Fitting an antibody to a GIY-YIG domain

The surface this antibody covers is a patch of β-sheet, together with a protruding loop and the ends of the helices on either side. It mixes nonpolar side chains with acidic residues and exposed backbone, and it belongs to a bacterial GIY-YIG domain-containing protein. All structures and outcomes here are computed, not measured.

Target: MKRRSDRNYVLYSVTCSDTGDFYIGLTVATGRAFLRSVKVRWQKHVSRAYRENKAWAFCDFLRNNADADFRYEVIEVIRGRKNAYQRERELIAEFEPTLNTF

Starting antibody Fv: VH: DVQLQESGPGLVKPSQSLSLTCSVTGYSITKRYFWNWIRQFPGNKLEWMGYINPFDFTRYNPSLKNRVSITRDTSKNQFFLKLNSVTAEDTARYYCTRMNPDDGYWGQGTLVTVSA VL: DIVMTQSQKFMSTSVGDRVSITCKASQNINNYLAWYQQKPGQSPKLLIYSASNRHTGVPDRFTGSGSGTDFTLTINNMKSEDLADYFCQQNRKAPWTFGAGTKLELK

The predicted pose of the binder on its target:
Amino acid sequence: MKRRSDRNYVLYSVTCSDTGDFYIGLTVATGRAFLRSVKVRWQKHVSRAYRENKAWAFCDFLRNNADADFRYEVIEVIRGRKNAYQRERELIAEFEPTLNTF
Amino acid sequence: DVQLQESGPGLVKPSQSLSLTCSVTGYSITKRYFWNWIRQFPGNKLEWMGYINPFDFTRYNPSLKNRVSITRDTSKNQFFLKLNSVTAEDTARYYCTRMNPDDGYWGQGTLVTVSA
Amino acid sequence: DIVMTQSQKFMSTSVGDRVSITCKASQNINNYLAWYQQKPGQSPKLLIYSASNRHTGVPDRFTGSGSGTDFTLTINNMKSEDLADYFCQQNRKAPWTFGAGTKLELK
Repeated sequence: MKRRSDRNYVLYSVTCSDTGDFYIGLTVATGRAFLRSVKVRWQKHVSRAYRENKAWAFCDFLRNNADADFRYEVIEVIRGRKNAYQRERELIAEFEPTLNTF
Repeated sequence: DVQLQESGPGLVKPSQSLSLTCSVTGYSITKRYFWNWIRQFPGNKLEWMGYINPFDFTRYNPSLKNRVSITRDTSKNQFFLKLNSVTAEDTARYYCTRMNPDDGYWGQGTLVTVSA
Repeated sequence: DIVMTQSQKFMSTSVGDRVSITCKASQNINNYLAWYQQKPGQSPKLLIYSASNRHTGVPDRFTGSGSGTDFTLTINNMKSEDLADYFCQQNRKAPWTFGAGTKLELK
């Protein structure tokens, strides 16, 4: 395996198609199945939110939209952890996603 | 202050396509909100036609049976409506809007008449 | 599709009255409900979002209440400029849908 700082990272978005609310996130790429990596990462977020039953706005959104259709997209792939984190911050500032404000 | 303005032909012949432009000032169509087309029929009934989000994701009203498309040109801060195969039943005032989560700004609307 | 029902198409009222307009959703929409005002020849204007939050510049005499399926817009101290059509709209589930509207008229 490559060192963590040298690995590819996937910058992604998730959109609730019923409400239009969207999220920008980052995950490590595992091979070339970038969209699968995004779906797996999102499912982990959803599972954690339900298991922890926290009242934060993200968990409240998930509870209120449990049957929503979500769209997953790869925005870009970036090599290096520092570069990926910097790009994530830039995308969040540029797009102001409704689900990242928590 | 966000402002939205619709433009396009006011008369369209049956079976042709309706094309409209929404020009947006005071806010970027790439940020946060959802950019919609909504029409109002004679008799005041309102129908949501669809939206485009900051990432080019589109959602359409199934009642339009895949006749609708919404696209954008972010360099001009504009988004567009195309409605194919129009009939007299598509005669309405067409609005572009910025909606949700806490918003509901509408353009002034443009009347589109479908007539032979 | 979620059907939004405004059972009163017309309501007669007088200046100074307290007016309540109702809206019922065919299924739970939580607080994903907006109220719009439309005057003749004008586009709709947002009054209330998320069931109870006044949009910027909306007078205090307008209040929204309810959640789930039953919603109410209340106008306290009715003014002549409040004579308009009022629409509810849900944005919980696409397609987003509107009520048929309630027109306020003078007695």

HC and LC mark the antibody's heavy and light chains, each numbered sequentially; residues without a chain label are the target's. At the start, HC CDR-H1 lies along A93 to T98, CDR-H2 covers the sheet around F22, and the LC reaches D18, T19 and the region near N64. Each mutant is made from, and compared with, the parent, meaning the best design so far.

1. LC R92N + W96R is predicted to be deleterious. In the parent, these CDR-L3 residues hold separate sites: LC R92 bonds to the N64 backbone and pairs with D67, while LC W96 bonds to the D18 backbone and rests on T19. The mutant cannot be placed reliably. Losing the salt bridge or the ring could be responsible.

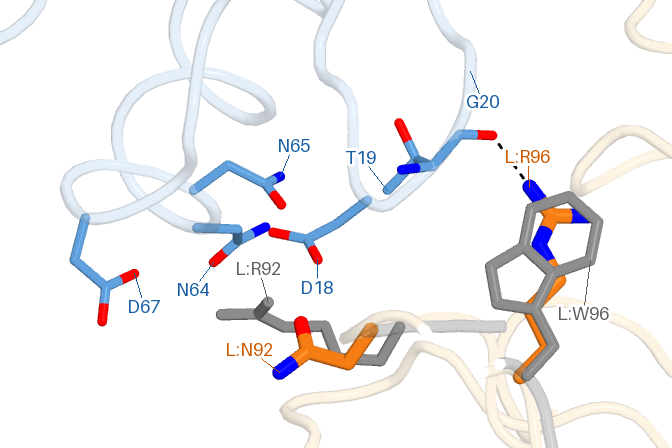
LC R92N + W96R near D18, T19, N64 and D67, with old side chains gray, new ones orange and target residues blue. Only one of the repeated predictions is pictured each time, with dashes for its possible hydrogen bonds; some don't hold up in repeat predictions, and the text doesn't count them.

2. HC P54F + R59Y gives a large predicted loss. In CDR-H2, HC P54 sits against F22 and F95, and HC R59 bonds to the S17 backbone and forms a salt bridge with D18. No dependable model of the complex emerges. Phenylalanine may be too bulky for the proline's place, and tyrosine cannot supply the charge.

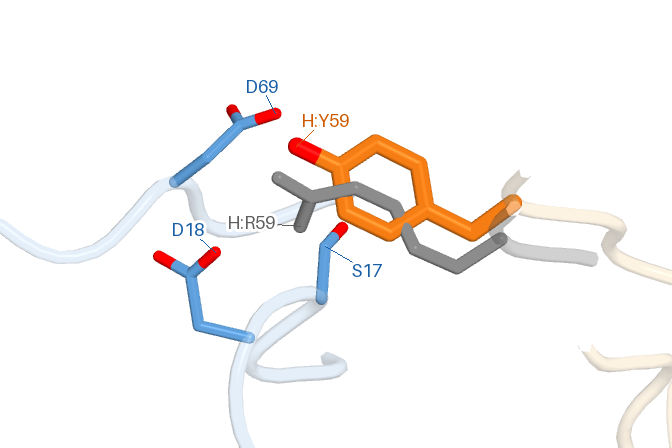
HC R59Y beside S17, D18 and D69.

3. HC P101R + LC R92Q ranks better and becomes the parent. In CDR-H3, a proline touching T98 gives way to an arginine that reaches F102 and pairs with D21. LC Q92 gives up the D67 salt bridge, but keeps the bond to the N64 backbone and adds one to N65. LC A94 also gains a backbone-to-backbone bond with D18. Both new side chains find suitable polar partners, so either may account for the gain.

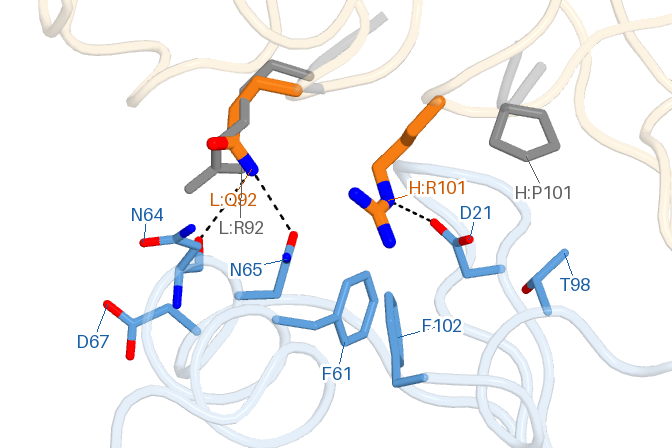
LC R92Q and HC P101R with D21, N64, N65, D67, T98 and F102.

4. LC N30G + Y32T is a much poorer predicted binder. In CDR-L1, both original residues lie against N64, and the tyrosine also touches T19 and hydrogen-bonds to N65. Neither replacement keeps a lasting contact, probably for lack of reach. The bonds just gained by LC Q92 and LC A94 disappear too, suggesting that these neighbors support one another.

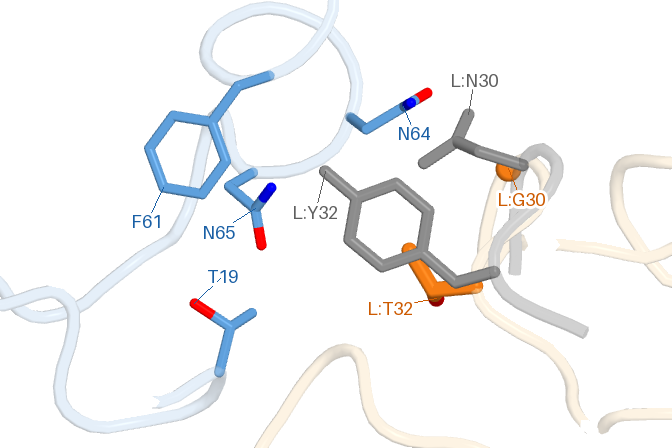
LC Y32T + N30G near T19, F61, N64 and N65.

5. HC P54R + R59E is strongly disfavored by the calculation, and its placement is uncertain. The first change puts a charge where proline meets the rings of F22 and F95. The second turns the partner of D18 into an acid that should repel it. Either is a plausible cause.

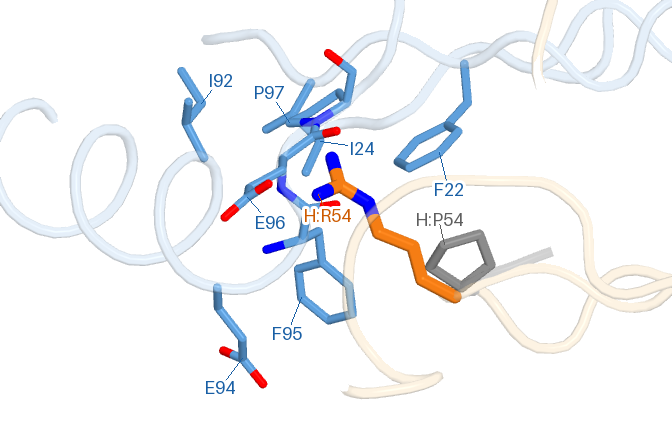
HC P54R near F22, I24 and F95, with the mutant laid onto the parent's pose.

6. HC Y51S + F55G ranks far worse. In the parent's CDR-H2, HC Y51 bonds to the S17 backbone and covers G20, while HC F55 lies among S13, F22, I24, I75 and F95. The mutant has no trustworthy binding geometry. Serine is probably too short to make the tyrosine's bond, and glycine offers the nonpolar patch no side chain at all.

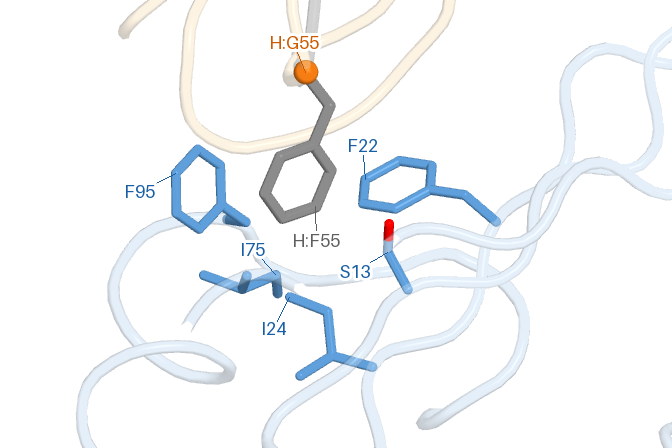
HC F55G among S13, F22, I24, I75 and F95, with the mutant laid onto the parent's pose.

7. HC F34Y + LC Y32W is a predicted loss. In CDR-H1, the new tyrosine stays on T19 and G20 and adds hydrogen bonds to D21. The LC tryptophan keeps T19 and reaches F61, but leaves N64 and N65, and LC Q92 also lets go of N65. The loss around N65 may outweigh the new bonds, though the two changes are not separated.

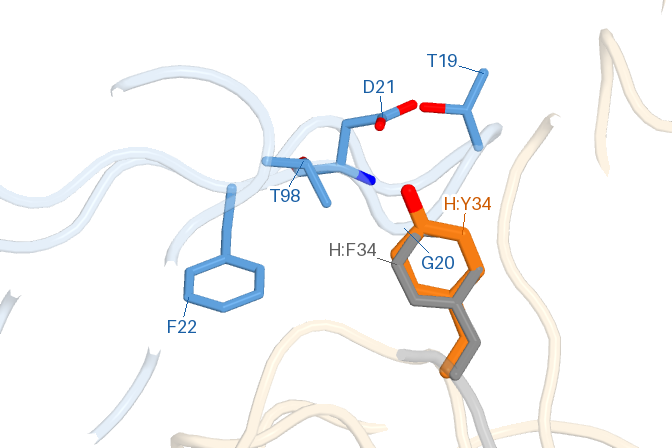
HC F34Y beside T19, G20 and D21.

8. HC P54S + LC N30R is predicted to be strongly deleterious. The parent's contacts at stake are HC P54 with F22 and F95, and LC N30 with N64; the mutant's are too uncertain to describe. Large, charged and small replacements for this proline have all accompanied large losses. Its compact, rigid ring may suit the site, but every test includes a second change.

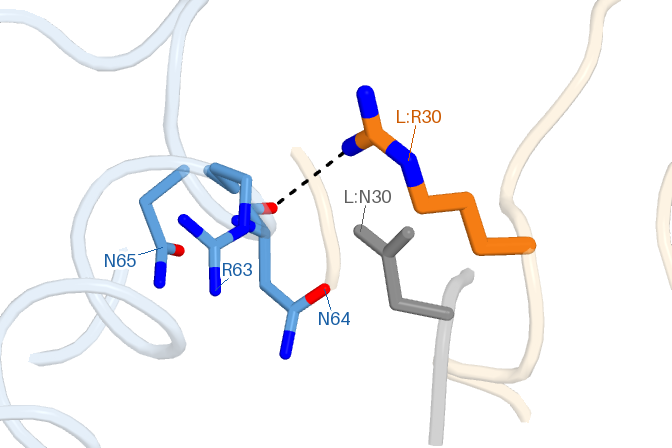
LC N30R near R63, N64 and N65.

9. For LC Y32D + Q92N, the calculation gives a large loss and no settled pose. Both parent residues touch N64 and hydrogen-bond to N65. Aspartate lacks the tyrosine's ring and length, while asparagine keeps glutamine's amide but is one carbon shorter. Polar groups may help here only if they reach far enough.

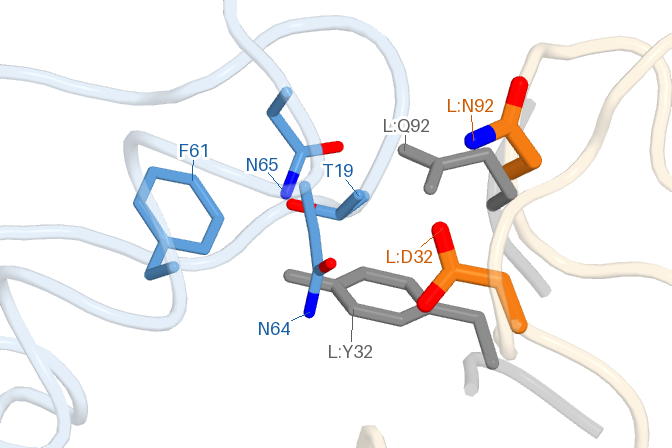
LC Q92N + Y32D with T19, F61, N64 and N65.

10. HC R32N + R101N is a poorer predicted binder. In CDR-H1, HC N32 keeps the backbone bond to F95 and the contact with E96, but loses T98 and T101. HC N101 trades the D21 salt bridge for a hydrogen bond and leaves F102. Nearby, HC K31 loses its bonds to the A93 and E94 backbone. Shortening the arginines appears to loosen this side of the interface.

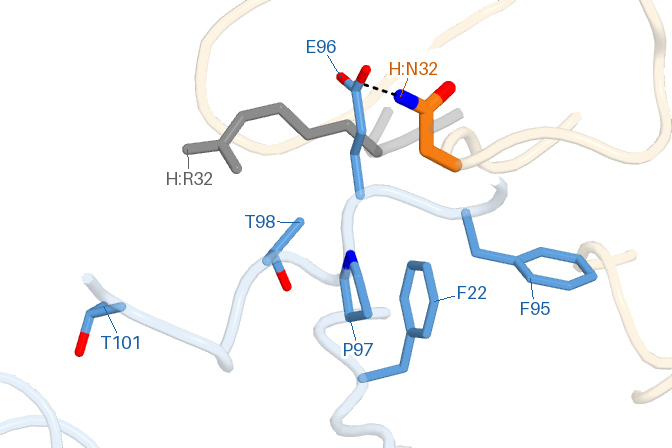
HC R32N beside F95, E96, T98 and T101.

11. LC Q92S + K93Y ranks far worse, with no reliable model of the complex. Serine is unlikely to span N64 and N65 as glutamine does. Tyrosine replaces a lysine lying against D18, removing a positive charge beside an acidic loop. Either could contribute.

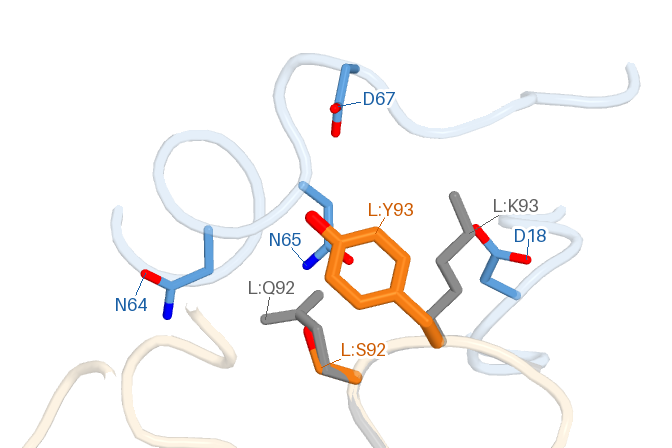
LC Q92S + K93Y near D18, N64, N65 and D67.

12. HC F55L + LC N91Q is favored by the calculation, and both changes are carried forward. Leucine keeps F22 and F95 but gives up S13, I24 and I75. In CDR-L3, position 91 only grazes D18 and T19, before and after. LC A94 settles against D18, while HC F34 leaves T19. The contacts do not clearly explain the gain, but they show that HC 55 need not be aromatic.

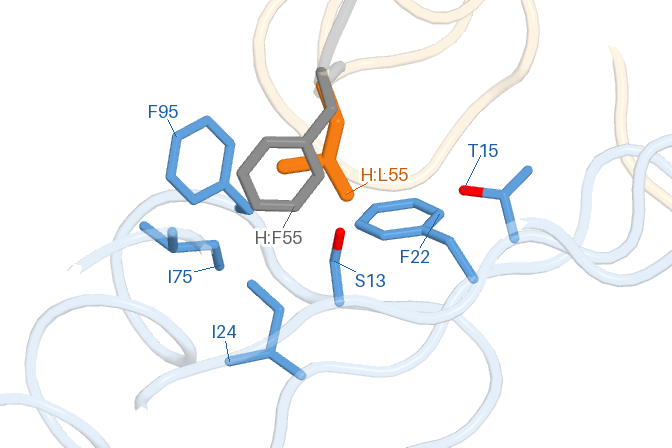
HC F55L among S13, F22, I24, I75 and F95.

13. HC N53R + LC N30R brings a large predicted loss. In CDR-H2, asparagine hardly engages the sheet, whereas arginine bonds to T15 and the G20 backbone and lies on F22. LC R30 meets N64 just as its predecessor does. Elsewhere, HC P54 and HC L55 gain nonpolar contacts, but HC F34 leaves T98, and both HC Y51 and HC F57 lose S17. That weakened hold on S17 may be the cost.

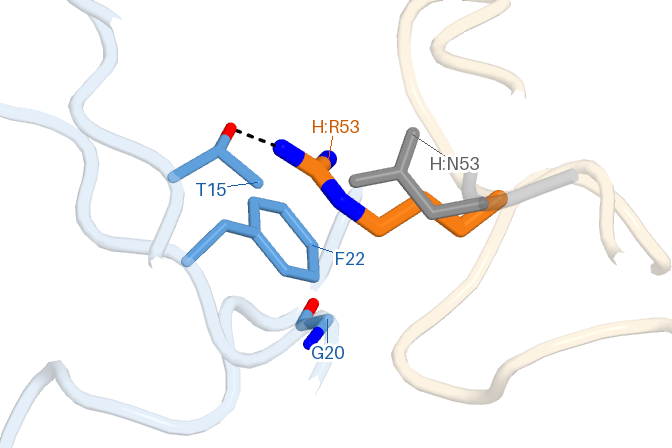
HC N53R with T15, G20 and F22.

14. HC N53R + D102E is predicted to be neutral, so the parent stays. The arginine again engages T15, G20 and F22, and neither acid at HC 102, in CDR-H3, has a steady partner. This time the S17 contacts survive. HC Y27 gains a bond to E96, but HC F34 leaves D21 and T98, and HC K31 loses its bond to E94. Gains and losses may cancel.

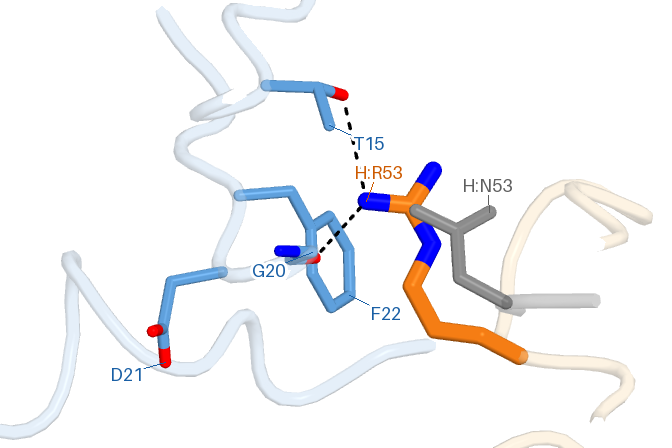
HC N53R beside T15, G20, D21 and F22.

15. HC F34P + N53R is a better predicted binder and the new parent. Proline only brushes T19 and G20, where phenylalanine covered G20, D21 and T98. HC R53 still meets T15 and F22, but now forms a salt bridge with E73 instead of bonding to G20. HC L55 shifts from F22 toward I24 and I75, while HC R101 loses its D21 salt bridge and LC K93 leaves D18. Since N53R brings no gain in the earlier pairs, removing the ring may be what lets the arginine settle productively; F34P is not tested alone.

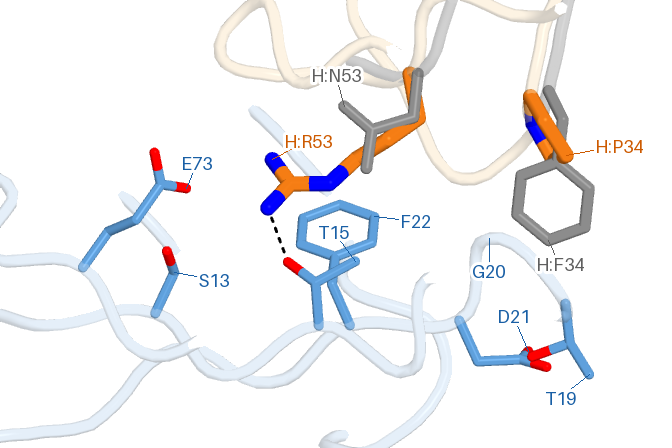
HC N53R + F34P with T15, T19, G20, F22 and E73.

16. HC D102E + LC N30R ranks about the same and is not kept. HC 102 remains without a steady contact, and arginine at LC 30 reproduces the asparagine's contact and backbone bond with N64. This tolerance suggests that N30R is not inherently harmful, and that the loss in mutant 13 depends on its context.

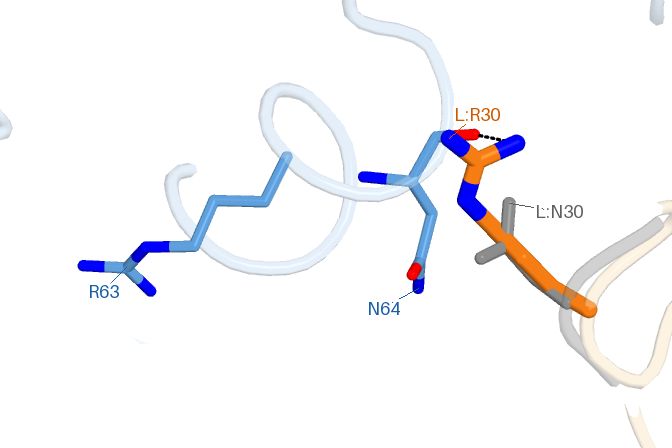
LC N30R beside R63 and N64.

17. HC M99L + LC N30R gives neither a predicted gain nor a loss, and the parent stands. HC 99, in CDR-H3, has no lasting target contact as either residue, and LC R30 again preserves the hold on N64. HC R32 adds contacts with E96 and the T101 backbone, and LC K93 pairs with D18, without improving the ranking.

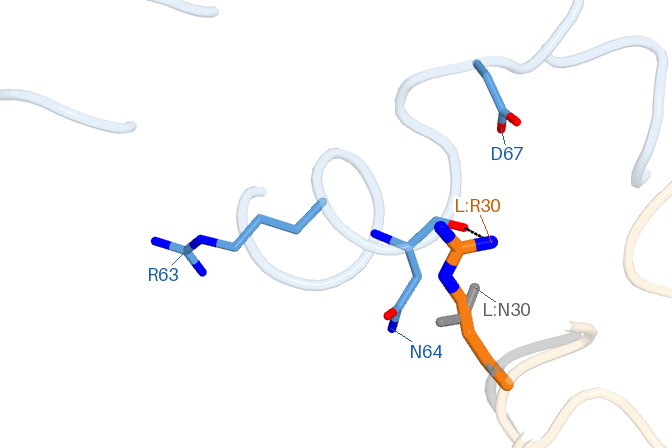
LC N30R near R63, N64 and D67.

18. HC P34F + L55I is strongly disfavored by the calculation. The restored phenylalanine touches G20, and isoleucine adds F22 to the leucine's contacts with I24, I75 and F95. HC R101 regains D21 and LC K93 regains D18. However, HC R32 loses T98 and T101, and HC Y51 loses its bond to the S17 backbone, as in mutant 13. The returning ring or isoleucine's branching near the backbone may displace these neighbors.

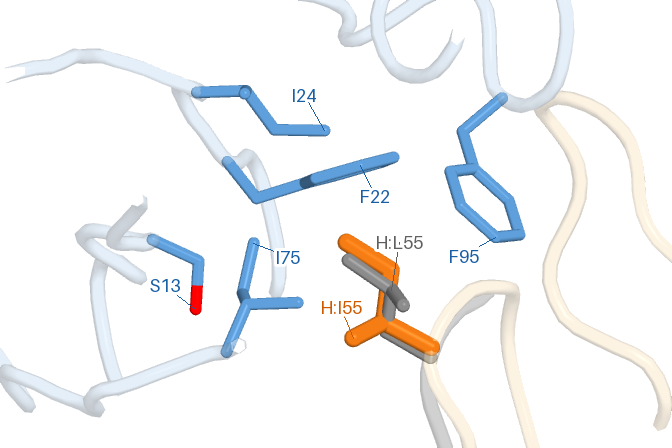
HC L55I among S13, F22, I24, I75 and F95.

The best design overall is mutant 15, which carries HC F34P + N53R + F55L + P101R and LC N91Q + R92Q. It ranks far better than the start, and its interface is predicted with confidence.

Final design: VH: DVQLQESGPGLVKPSQSLSLTCSVTGYSITKRYPWNWIRQFPGNKLEWMGYIRPLDFTRYNPSLKNRVSITRDTSKNQFFLKLNSVTAEDTARYYCTRMNRDDGYWGQGTLVTVSA VL: DIVMTQSQKFMSTSVGDRVSITCKASQNINNYLAWYQQKPGQSPKLLIYSASNRHTGVPDRFTGSGSGTDFTLTINNMKSEDLADYFCQQQQKAPWTFGAGTKLELK

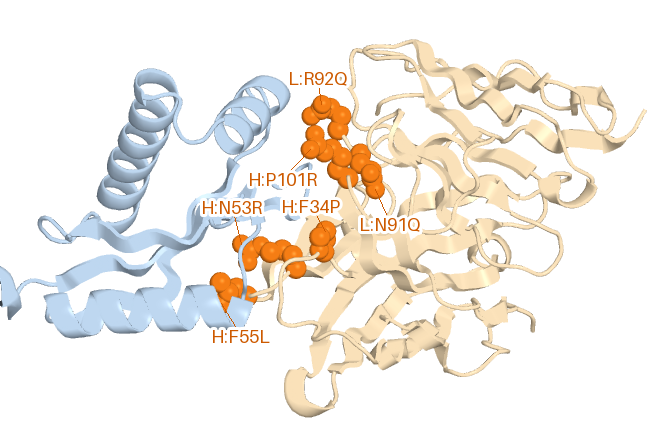
The final complex, with the target pale blue, the antibody pale orange and side chains that differ from the start as orange spheres.

What does this target want from a binder? Over F22, I24, I75 and F95, the predictions favor compact nonpolar side chains: proline at HC 54 and leucine at HC 55. Beside them, they favor arginine at HC 53 reaching T15 and E73, when paired with proline at HC 34. HC F57 covers T15, S17 and R71.

Around this center, the favored designs use long side chains that donate hydrogen bonds. HC K31 and HC R32 hold the stretch from A93 to T101. HC Y51, HC R59 and LC W96 bond to the backbone of S17 and D18, with the arginine also matching the charge of D18. LC Y32 and LC Q92 reach N64 and N65. HC 99, HC 102 and, in the final setting, LC 30 tolerate the replacements tried.

Because all changes come in pairs, advice on single positions is an inference. The predictions argue against replacing HC P54, stripping the side chain from HC 55, putting an acid opposite D18, or shortening the residues that reach N65 and T101. They also disfavor new local contacts that come at the expense of the hydrogen bonds to S17 or N65.